How does a small protein grip a surface where greasy aromatic rings lie right beside charged side chains? It has to cover the rings, which are better off away from water, while leaving each charge either solvated or paired. That is the problem posed by our target, the transcriptional regulator WhiB from Actinomycetes.

The target sequence is: MSDWRHNAICRDEDPELFFPVGNSGPALAQIADAKLVCARCPVTADCLSWALKSGQDAGVWGGMSEDERRALKRRNARTRTRSSV

We begin with this 92-residue minibinder: SEEERRRKRERFERVVERQLRIIGRDYRRRLRRLRREGRLSPGARRRLIAAFRDRMEGLLQAFRVRLDPEDAEEAIREFRAELEAFEAALAQ

Folding the sequences together gives this model.
């Protein structure tokens, strides 16, 4: 059971804000606005951890855009490969 | 209110439906690329379908963040039938 979901303040926001389409100026502005909401969220860290573990590739989760999480996954994959641990 | 709760669910369902279509198109393109490159083995297809399923199941969990529990579980059940159709298309 997870309690962080009930404390997420994005539940009171327009869901379209967190799922921008494209990489145009309006989409970048949407991402910035969504990040401001996440910056105020008391459970941002839990949300990001969940998004990374559950494979949320779409949308802004835990203050990170889709592209940022994809880049982080690529970086982590390279680190795991090189570490041989 | 009941009306507000219903509008909230419908709004988010439209968002998820849009994302499902985007992801579905992306995975069909990936499958076509593997076929073109001569790399579409039964194992490669199974891995692609598993990755698609994981991505879509993850997307459906977003309902649990946005909606009240009863509405979330109902929405997830409804969308799983749609996922089966997308998976079937990838298996062909």
């Amino acid at each position: 059971m997870s309690d962080w979901r009930h404390n997420a303040i994005c539940r009171d926001e327009d869901p379209e804000l967190f799922f921008p389409v494209g990489n145009s100026g309006p989409a970048l502005a949407q991402i910035a606005d969504a990040k401001l909401v996440c910056a105020r969220c008391p459970v941002t860290a839990d949300c990001l951890s969940w998004a990374l573990k559950s494979g949320q590739d779409a949308g802004v989760w835990g203050g990170m855009s889709e592209d940022e999480r994809r880049a982080l996954k690529r970086r982590n994959a390279r680190t795991r490969t090189r570490s041989s641990v | 209110s009941e009306e507000e709760r219903r509008r909230k669910r419908e709004r988010f369902e439209r968002v998820v439906e849009r994302q499902l279509r985007i992801i579905g198109r992306d995975y069909r393109r990936r499958l076509r690329r593997l076929r073109r490159e001569g790399r579409l083995s039964p194992g490669a297809r199974r891995r692609l379908i598993a990755a698609f399923r994981d991505r879509m199941e993850g997307l459906l969990q977003a309902f649990r963040v946005r909606l009240d529990p009863e509405d979330a579980e109902e929405a997830i059940r409804e969308f799983r039938a749609e996922l089966e159709a997308f998976e079937a298309a990838l298996a062909q």

Nothing here is measured in a lab: the structures are predicted, and every outcome is a computed judgment of the interface.

The binder's first helix lies along the target's Pro15, Glu16 and Phe19. Its second helix meets the target's Trp4, Trp50 and Trp61 and reaches to target Asp57. Every change is made in the binder, and each variant is built on the current lead and compared with it.

We start with Arg64Lys + Leu67Phe, under which the predicted interface becomes weaker. Binder Arg64, in the second helix, only grazes target Arg5, and Leu67, in the following loop, only grazes target Arg11. The variant cannot be placed reliably on the target, and such faint contacts do not explain the loss.

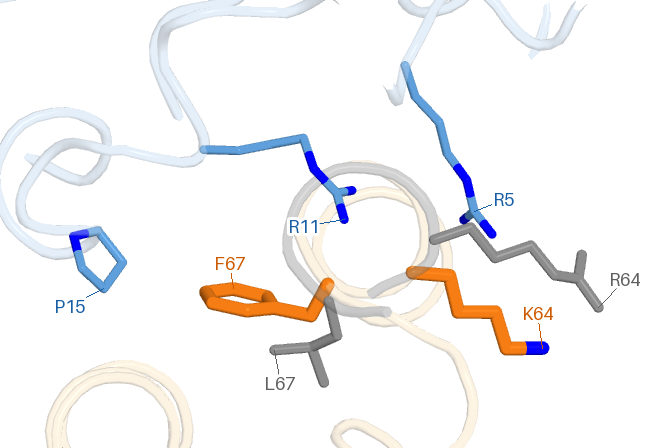
Arg64Lys + Leu67Phe near target Arg5, Arg11 and Pro15, with old side chains gray, new ones orange and target residues blue. The close-ups each come from a single predicted structure, whose polar contacts are dashed; the text goes by what most predictions agree on, which may be fewer bonds.

Arg11Asn + Arg18Leu + Arg64Tyr is predicted to be unfavorable for binding. In the first helix, binder Arg11 forms salt bridges with target Asp14 and Glu16, and binder Arg18 also pairs with that glutamate. Removing both charges may leave this acidic patch poorly matched, but three changes come together and the new arrangement is uncertain.

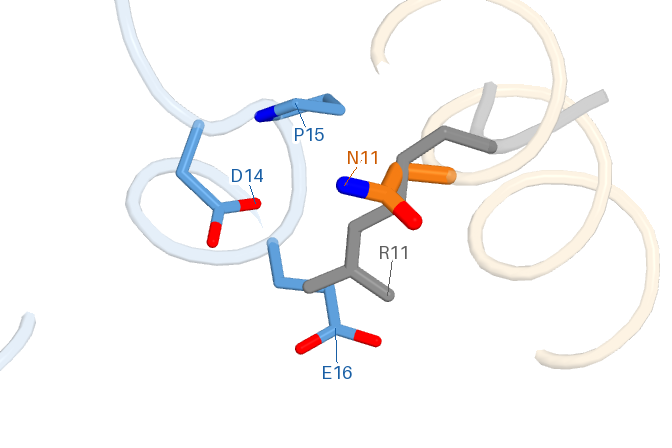
Arg11Asn beside target Asp14, Pro15 and Glu16.

The computed consequence of Arg55Ser is strengthened binding. The arginine, in the second helix, lies against target Asp57 and forms a salt bridge with it; serine offers a hydrogen bond instead. An exposed salt bridge is often worth little, and a short side chain may satisfy the aspartate while giving up less freedom of motion. This becomes the current lead.

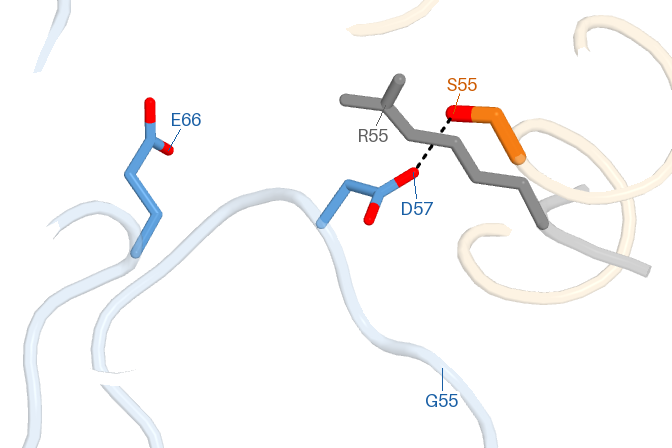
Arg55Ser with target Gly55, Asp57 and Glu66.

In predicted binding, Gln19Arg + Val65Arg is a large step backward. Binder Gln19 rests on target Phe19, while binder Val65 nestles among the target's Trp4, Trp50 and Trp61. No dependable complex emerges for the variant. A likely reason is that long, charged side chains are costly to bury against these rings.

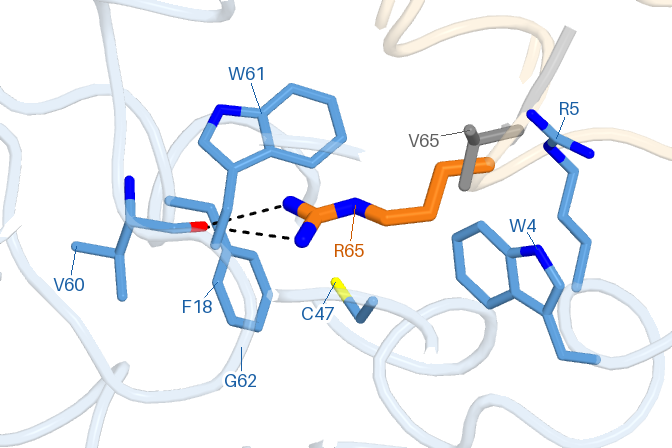
Val65Arg among target Trp4, Arg5, Phe18 and Trp61.

The sequence containing Ala62Leu is expected to bind much more loosely. The alanine's methyl group, on the second helix, sits against target Trp61, and with leucine the binder finds no convincing placement. This is a lone change between two nonpolar residues, so size is the natural suspect: the helix probably passes too close to the ring to admit leucine.

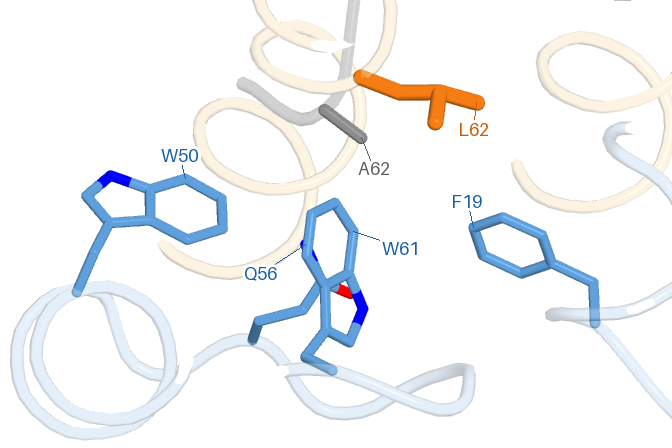
Ala62Leu with target Phe19, Trp50, Gln56 and Trp61.

Ile22Leu + Ala62Met + Val65Leu renders the modelled binder far less sticky. Binder Ile22 touches target Val21, and binder positions 62 and 65 face the tryptophans. All three stay hydrophobic, yet the binding geometry becomes uncertain. Methionine may crowd position 62 as leucine seems to, though the other changes could contribute.

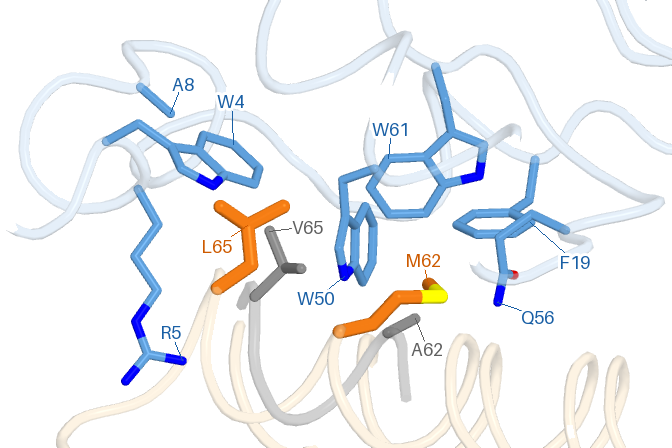
Ala62Met + Val65Leu among target Trp4, Phe19, Trp50 and Trp61.

Under Leu59Arg + Ala62Thr, the predicted interface becomes much weaker. Binder Leu59 only brushes target Phe19 and Gln56, close to where binder Ala62 meets target Trp61. Without a trustworthy structure for the variant, we can only suspect that threonine's branch, the new charge, or both fit badly here.

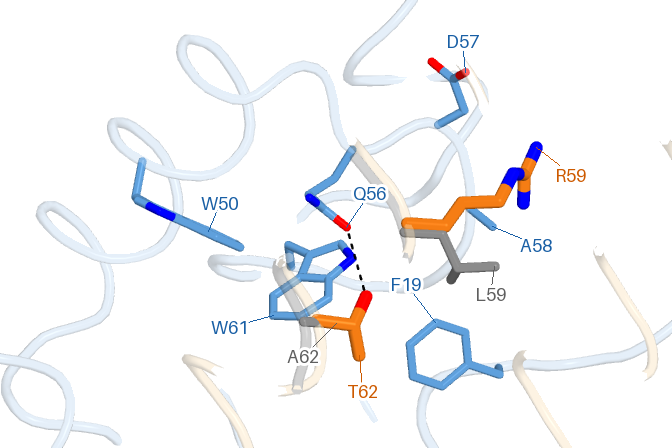
Leu59Arg + Ala62Thr near target Phe19, Gln56, Asp57 and Trp61.

Gln61Tyr + Val65Ile + Arg66Trp is computed to be unfavorable for binding. The tyrosine leans on target Trp50, while the isoleucine leaves that ring and touches target Arg5. Binder Arg66 gives up hydrogen bonds to the backbone of target Cys10 and Glu13, and its replacement covers target Cys10, Arg11, Pro15 and Phe18. Added packing evidently guarantees nothing, and we cannot assign the loss to any one change.

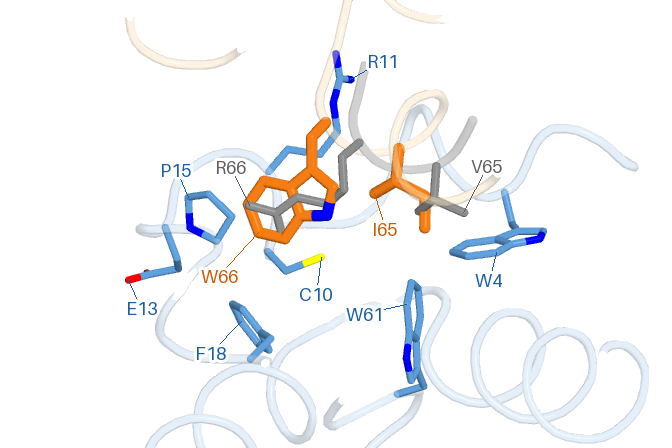
Val65Ile + Arg66Trp with target Trp4, Cys10, Pro15, Phe18 and Trp61.

The predicted consequence of Arg25Ala + Ala62Ser + Arg66Trp is strengthened binding. Binder position 25 has no lasting target contact before or after, and serine at 62 stays against target Trp61. The new tryptophan spreads over target Cys10, Arg11, Pro15, Phe18 and Phe19. A broad ring plausibly suits this largely nonpolar patch, although its effect is not isolated. Its presence here also suggests that the previous variant suffers from its other changes. All three changes enter the current lead.

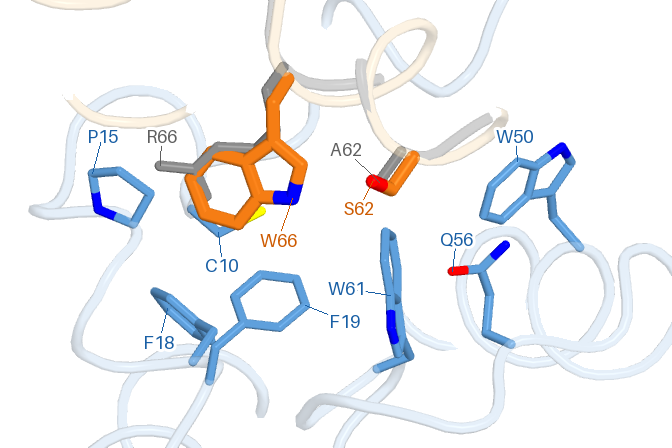
Ala62Ser + Arg66Trp with target Cys10, Pro15, Phe18, Phe19 and Trp61.

For modelled binding, Ser62Val + Leu67Ile falls far behind the current lead. Valine touches target Phe19 as well as Trp61, while binder position 67 still only skims target Arg11. Once again a larger residue at 62 accompanies a large loss, perhaps because it keeps the helix from seating closely.

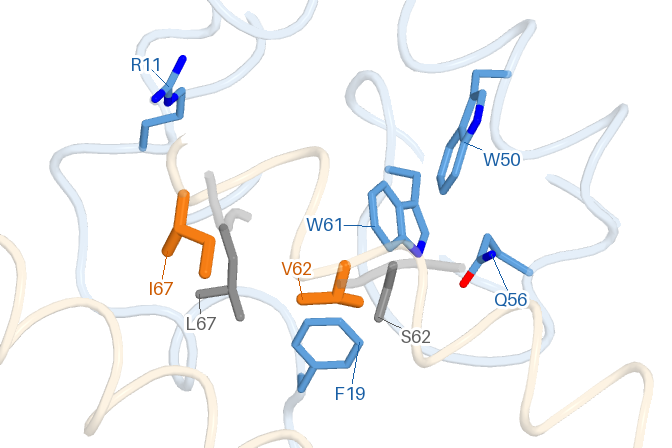
Ser62Val + Leu67Ile near target Arg11, Phe19 and Trp61.

The sequence containing Arg11Lys + Val65Ile + Leu67Trp is predicted to bind far more loosely. Lysine trades contact with target Pro15 for a salt bridge to target Asp14, isoleucine still meets the tryptophan cluster, and the new Trp67 finds no stable partner. Elsewhere, binder Val15 leaves target Pro15, and binder Asp68 loses its salt bridge to target Arg11. That suggests a shift in how the whole binder sits.

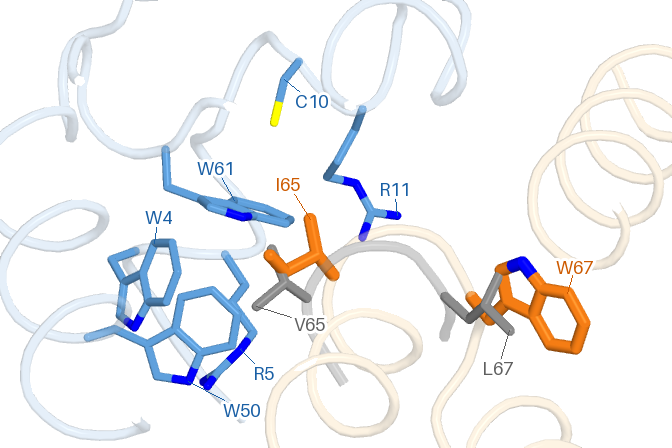
Val65Ile + Leu67Trp with target Trp4, Arg5, Arg11, Trp50 and Trp61.

Phe12Val + Ser55Asn + Leu67Pro leaves the binder much less sticky in the prediction. Binder Phe12 covers target Pro15 and Phe19, and binder Ser55 hydrogen-bonds to target Asp57; where their replacements sit is unresolved. Valine may cover too little surface, asparagine may alter the hydrogen bond, and proline may distort the loop.

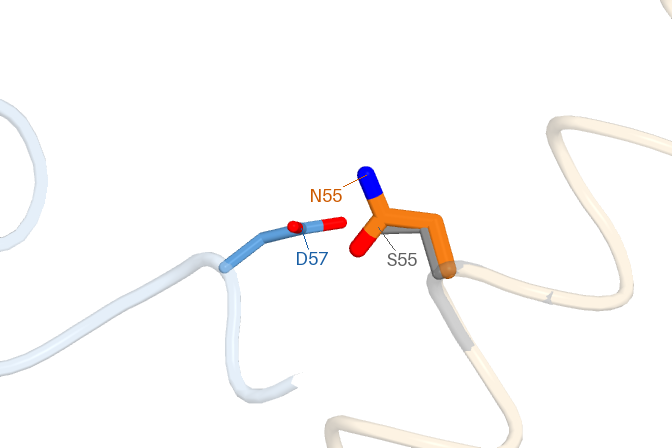
Ser55Asn beside target Asp57, with the variant laid onto the earlier design's pose.

Under Arg18Met, the computed interface becomes neither stronger nor weaker. Binder Arg18 pairs with target Glu16, hydrogen-bonds to the backbone of target Phe19 and touches target Val21. Methionine keeps none of this, so those attractive-looking contacts apparently bring little net benefit, perhaps because water competes for the polar groups. The current lead keeps its arginine.

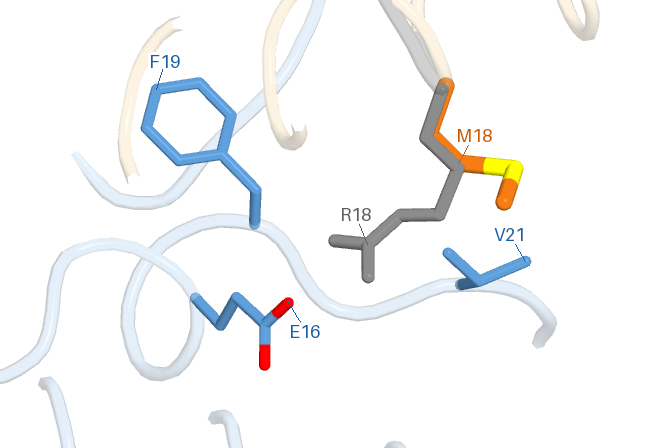
Arg18Met near target Glu16, Phe19 and Val21.

Arg11Gln + Phe12Met is predicted to be favorable for binding. Glutamine keeps the contact with target Pro15, and methionine covers target Pro15 and Phe19 as phenylalanine does. The visible difference lies nearby: binder Lys8 escapes a like-charge approach to target Arg11 and gains a hydrogen bond to the backbone of target Glu13. Less positive charge and a more pliable side chain may let the first helix settle better. We carry both changes forward.

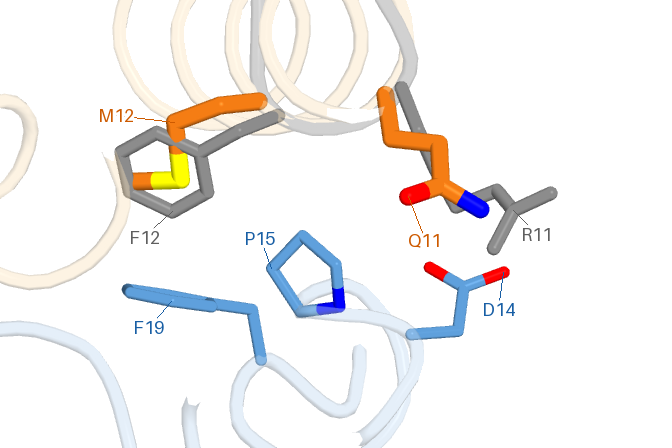
Arg11Gln + Phe12Met with target Asp14, Pro15 and Phe19.

The expected consequence of Lys8Arg + Ser55Asp is weakened binding. Binder Lys8 hydrogen-bonds to the backbone of target Arg11 and Glu13 and rests on target Pro15, whereas arginine hardly reaches the target. At binder position 55, a hydrogen bond gives way to a negative charge beside target Asp57. Either the lost bonds or the repulsion could account for the result.

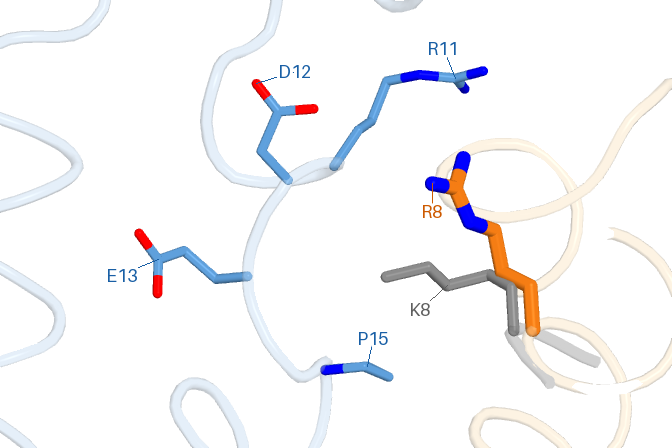
Lys8Arg beside target Arg11, Asp12, Glu13 and Pro15.

In terms of predicted binding, Lys8Val + Gln19Ile + Trp66Ser is a long step backward. It removes the lysine's hydrogen bonds, alters the residue lying on target Phe19, and strips away the ring that spans the target from Cys10 to Trp61. No reliable complex results. Losing that ring looks costly, but its share cannot be separated.

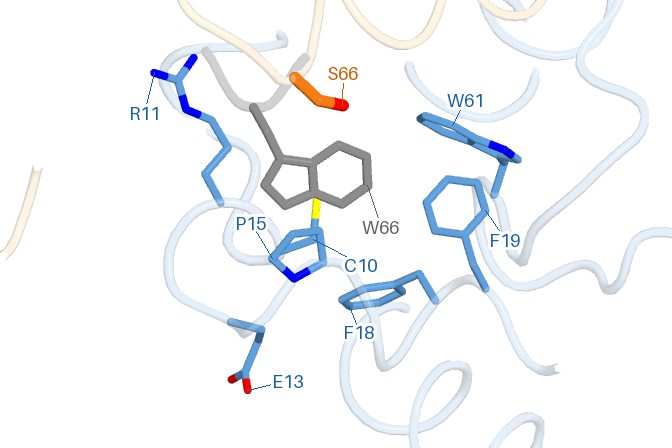
Trp66Ser near target Cys10, Pro15, Phe18 and Trp61, with the variant laid onto the earlier design's pose.

With Val15Asp + Trp66Leu, the sequence is modelled to bind much more loosely. Binder Val15 lies against target Glu16 and Phe19; aspartate gains a hydrogen bond to that glutamate's backbone but brings two negative charges together. Leucine at 66 keeps part of the tryptophan's footprint, missing target Arg11 and Phe19. Binder Lys8, Gln11 and Arg18 also lose contacts, so repulsion and thinner packing may together unseat the first helix.

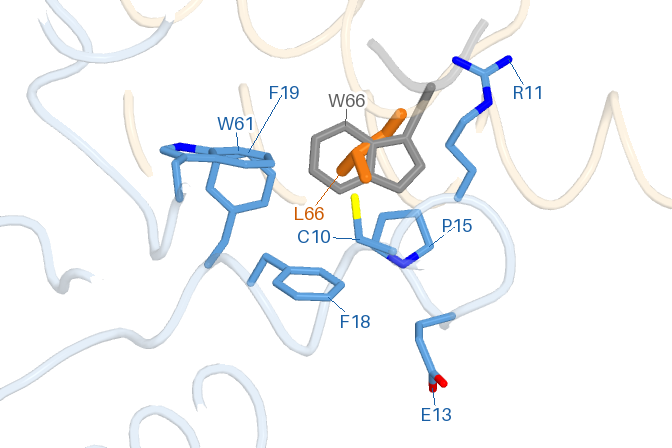
Trp66Leu among target Cys10, Arg11, Pro15, Phe18, Phe19 and Trp61.

Glu4Arg + Arg18Lys + Leu20Met makes the binder stickier in the prediction. All three lie in the first helix, where positions 4 and 20 have no persistent target contact in either form. Lysine at 18 retains only the salt bridge to target Glu16. The contacts do not explain this gain, and the variant becomes the current lead.

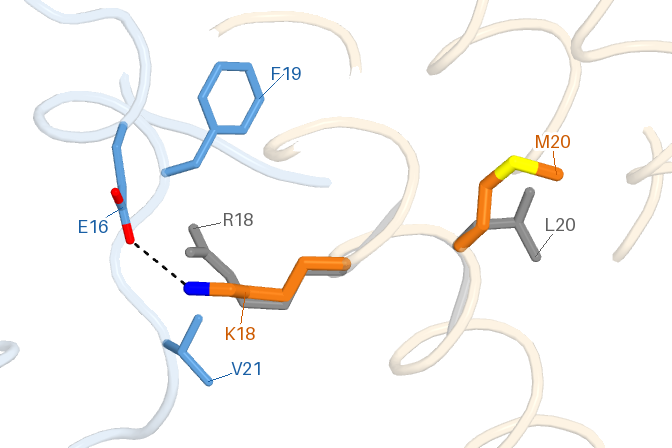
Arg18Lys + Leu20Met with target Glu16, Phe19 and Val21.

Under Asp68Asn, the predicted interface is about as strong as before. The aspartate, in the binder's loop, forms a salt bridge with target Arg11, and asparagine makes no steady contact. Here is another ion pair that seems dispensable on its own. The current lead keeps Asp68.

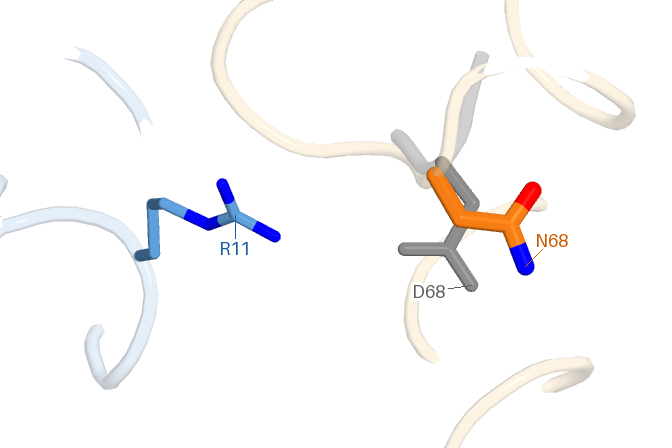
Asp68Asn beside target Arg11.

The best design overall therefore carries Glu4Arg + Arg11Gln + Phe12Met + Arg18Lys + Leu20Met + Arg25Ala + Arg55Ser + Ala62Ser + Arg66Trp. Its interface is modelled with confidence and is predicted to be far better than the starting one.

Its sequence is: SEERRRRKREQMERVVEKQMRIIGADYRRRLRRLRREGRLSPGARRRLIAAFRDSMEGLLQSFRVWLDPEDAEEAIREFRAELEAFEAALAQ

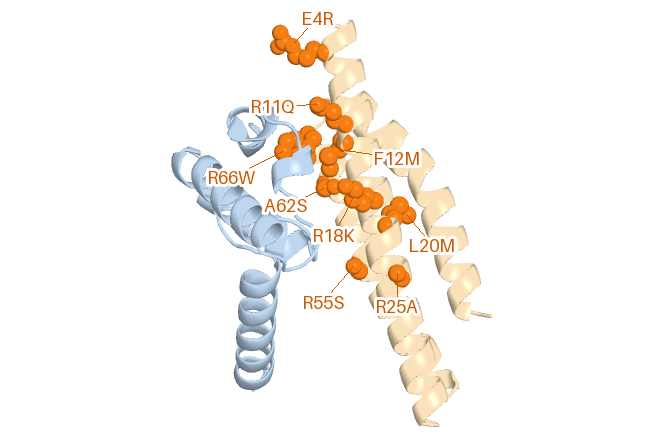
The whole final complex, with the target pale blue, the binder pale orange and side chains that differ from the start as orange spheres.

So what does this target want from a binder? The predictions favor a closely fitted core on the second helix: alanine or serine at 62 against target Trp61, valine at 65 among the target's tryptophans, and tryptophan at 66 over target Cys10, Pro15 and Phe18. Every larger residue tried at 62 accompanies a large loss. Variants that replace binder Val65, Trp66 or Leu67 also lose, though always with other changes present.

On the first helix, the predictions favor nonpolar side chains at 12 and 15, flanked by glutamines at 11 and 19, to cover target Pro15 and Phe19, with lysine at 8 reaching the target backbone. These preferences too come from combined changes. Firmer evidence supports serine over arginine at binder position 55, opposite target Asp57, while the salt bridges from binder positions 18 and 68 each appear optional. What the predictions discourage is bulk at 62, charge pushed into the tryptophan cluster, and acidic side chains facing the target's Glu16 or Asp57.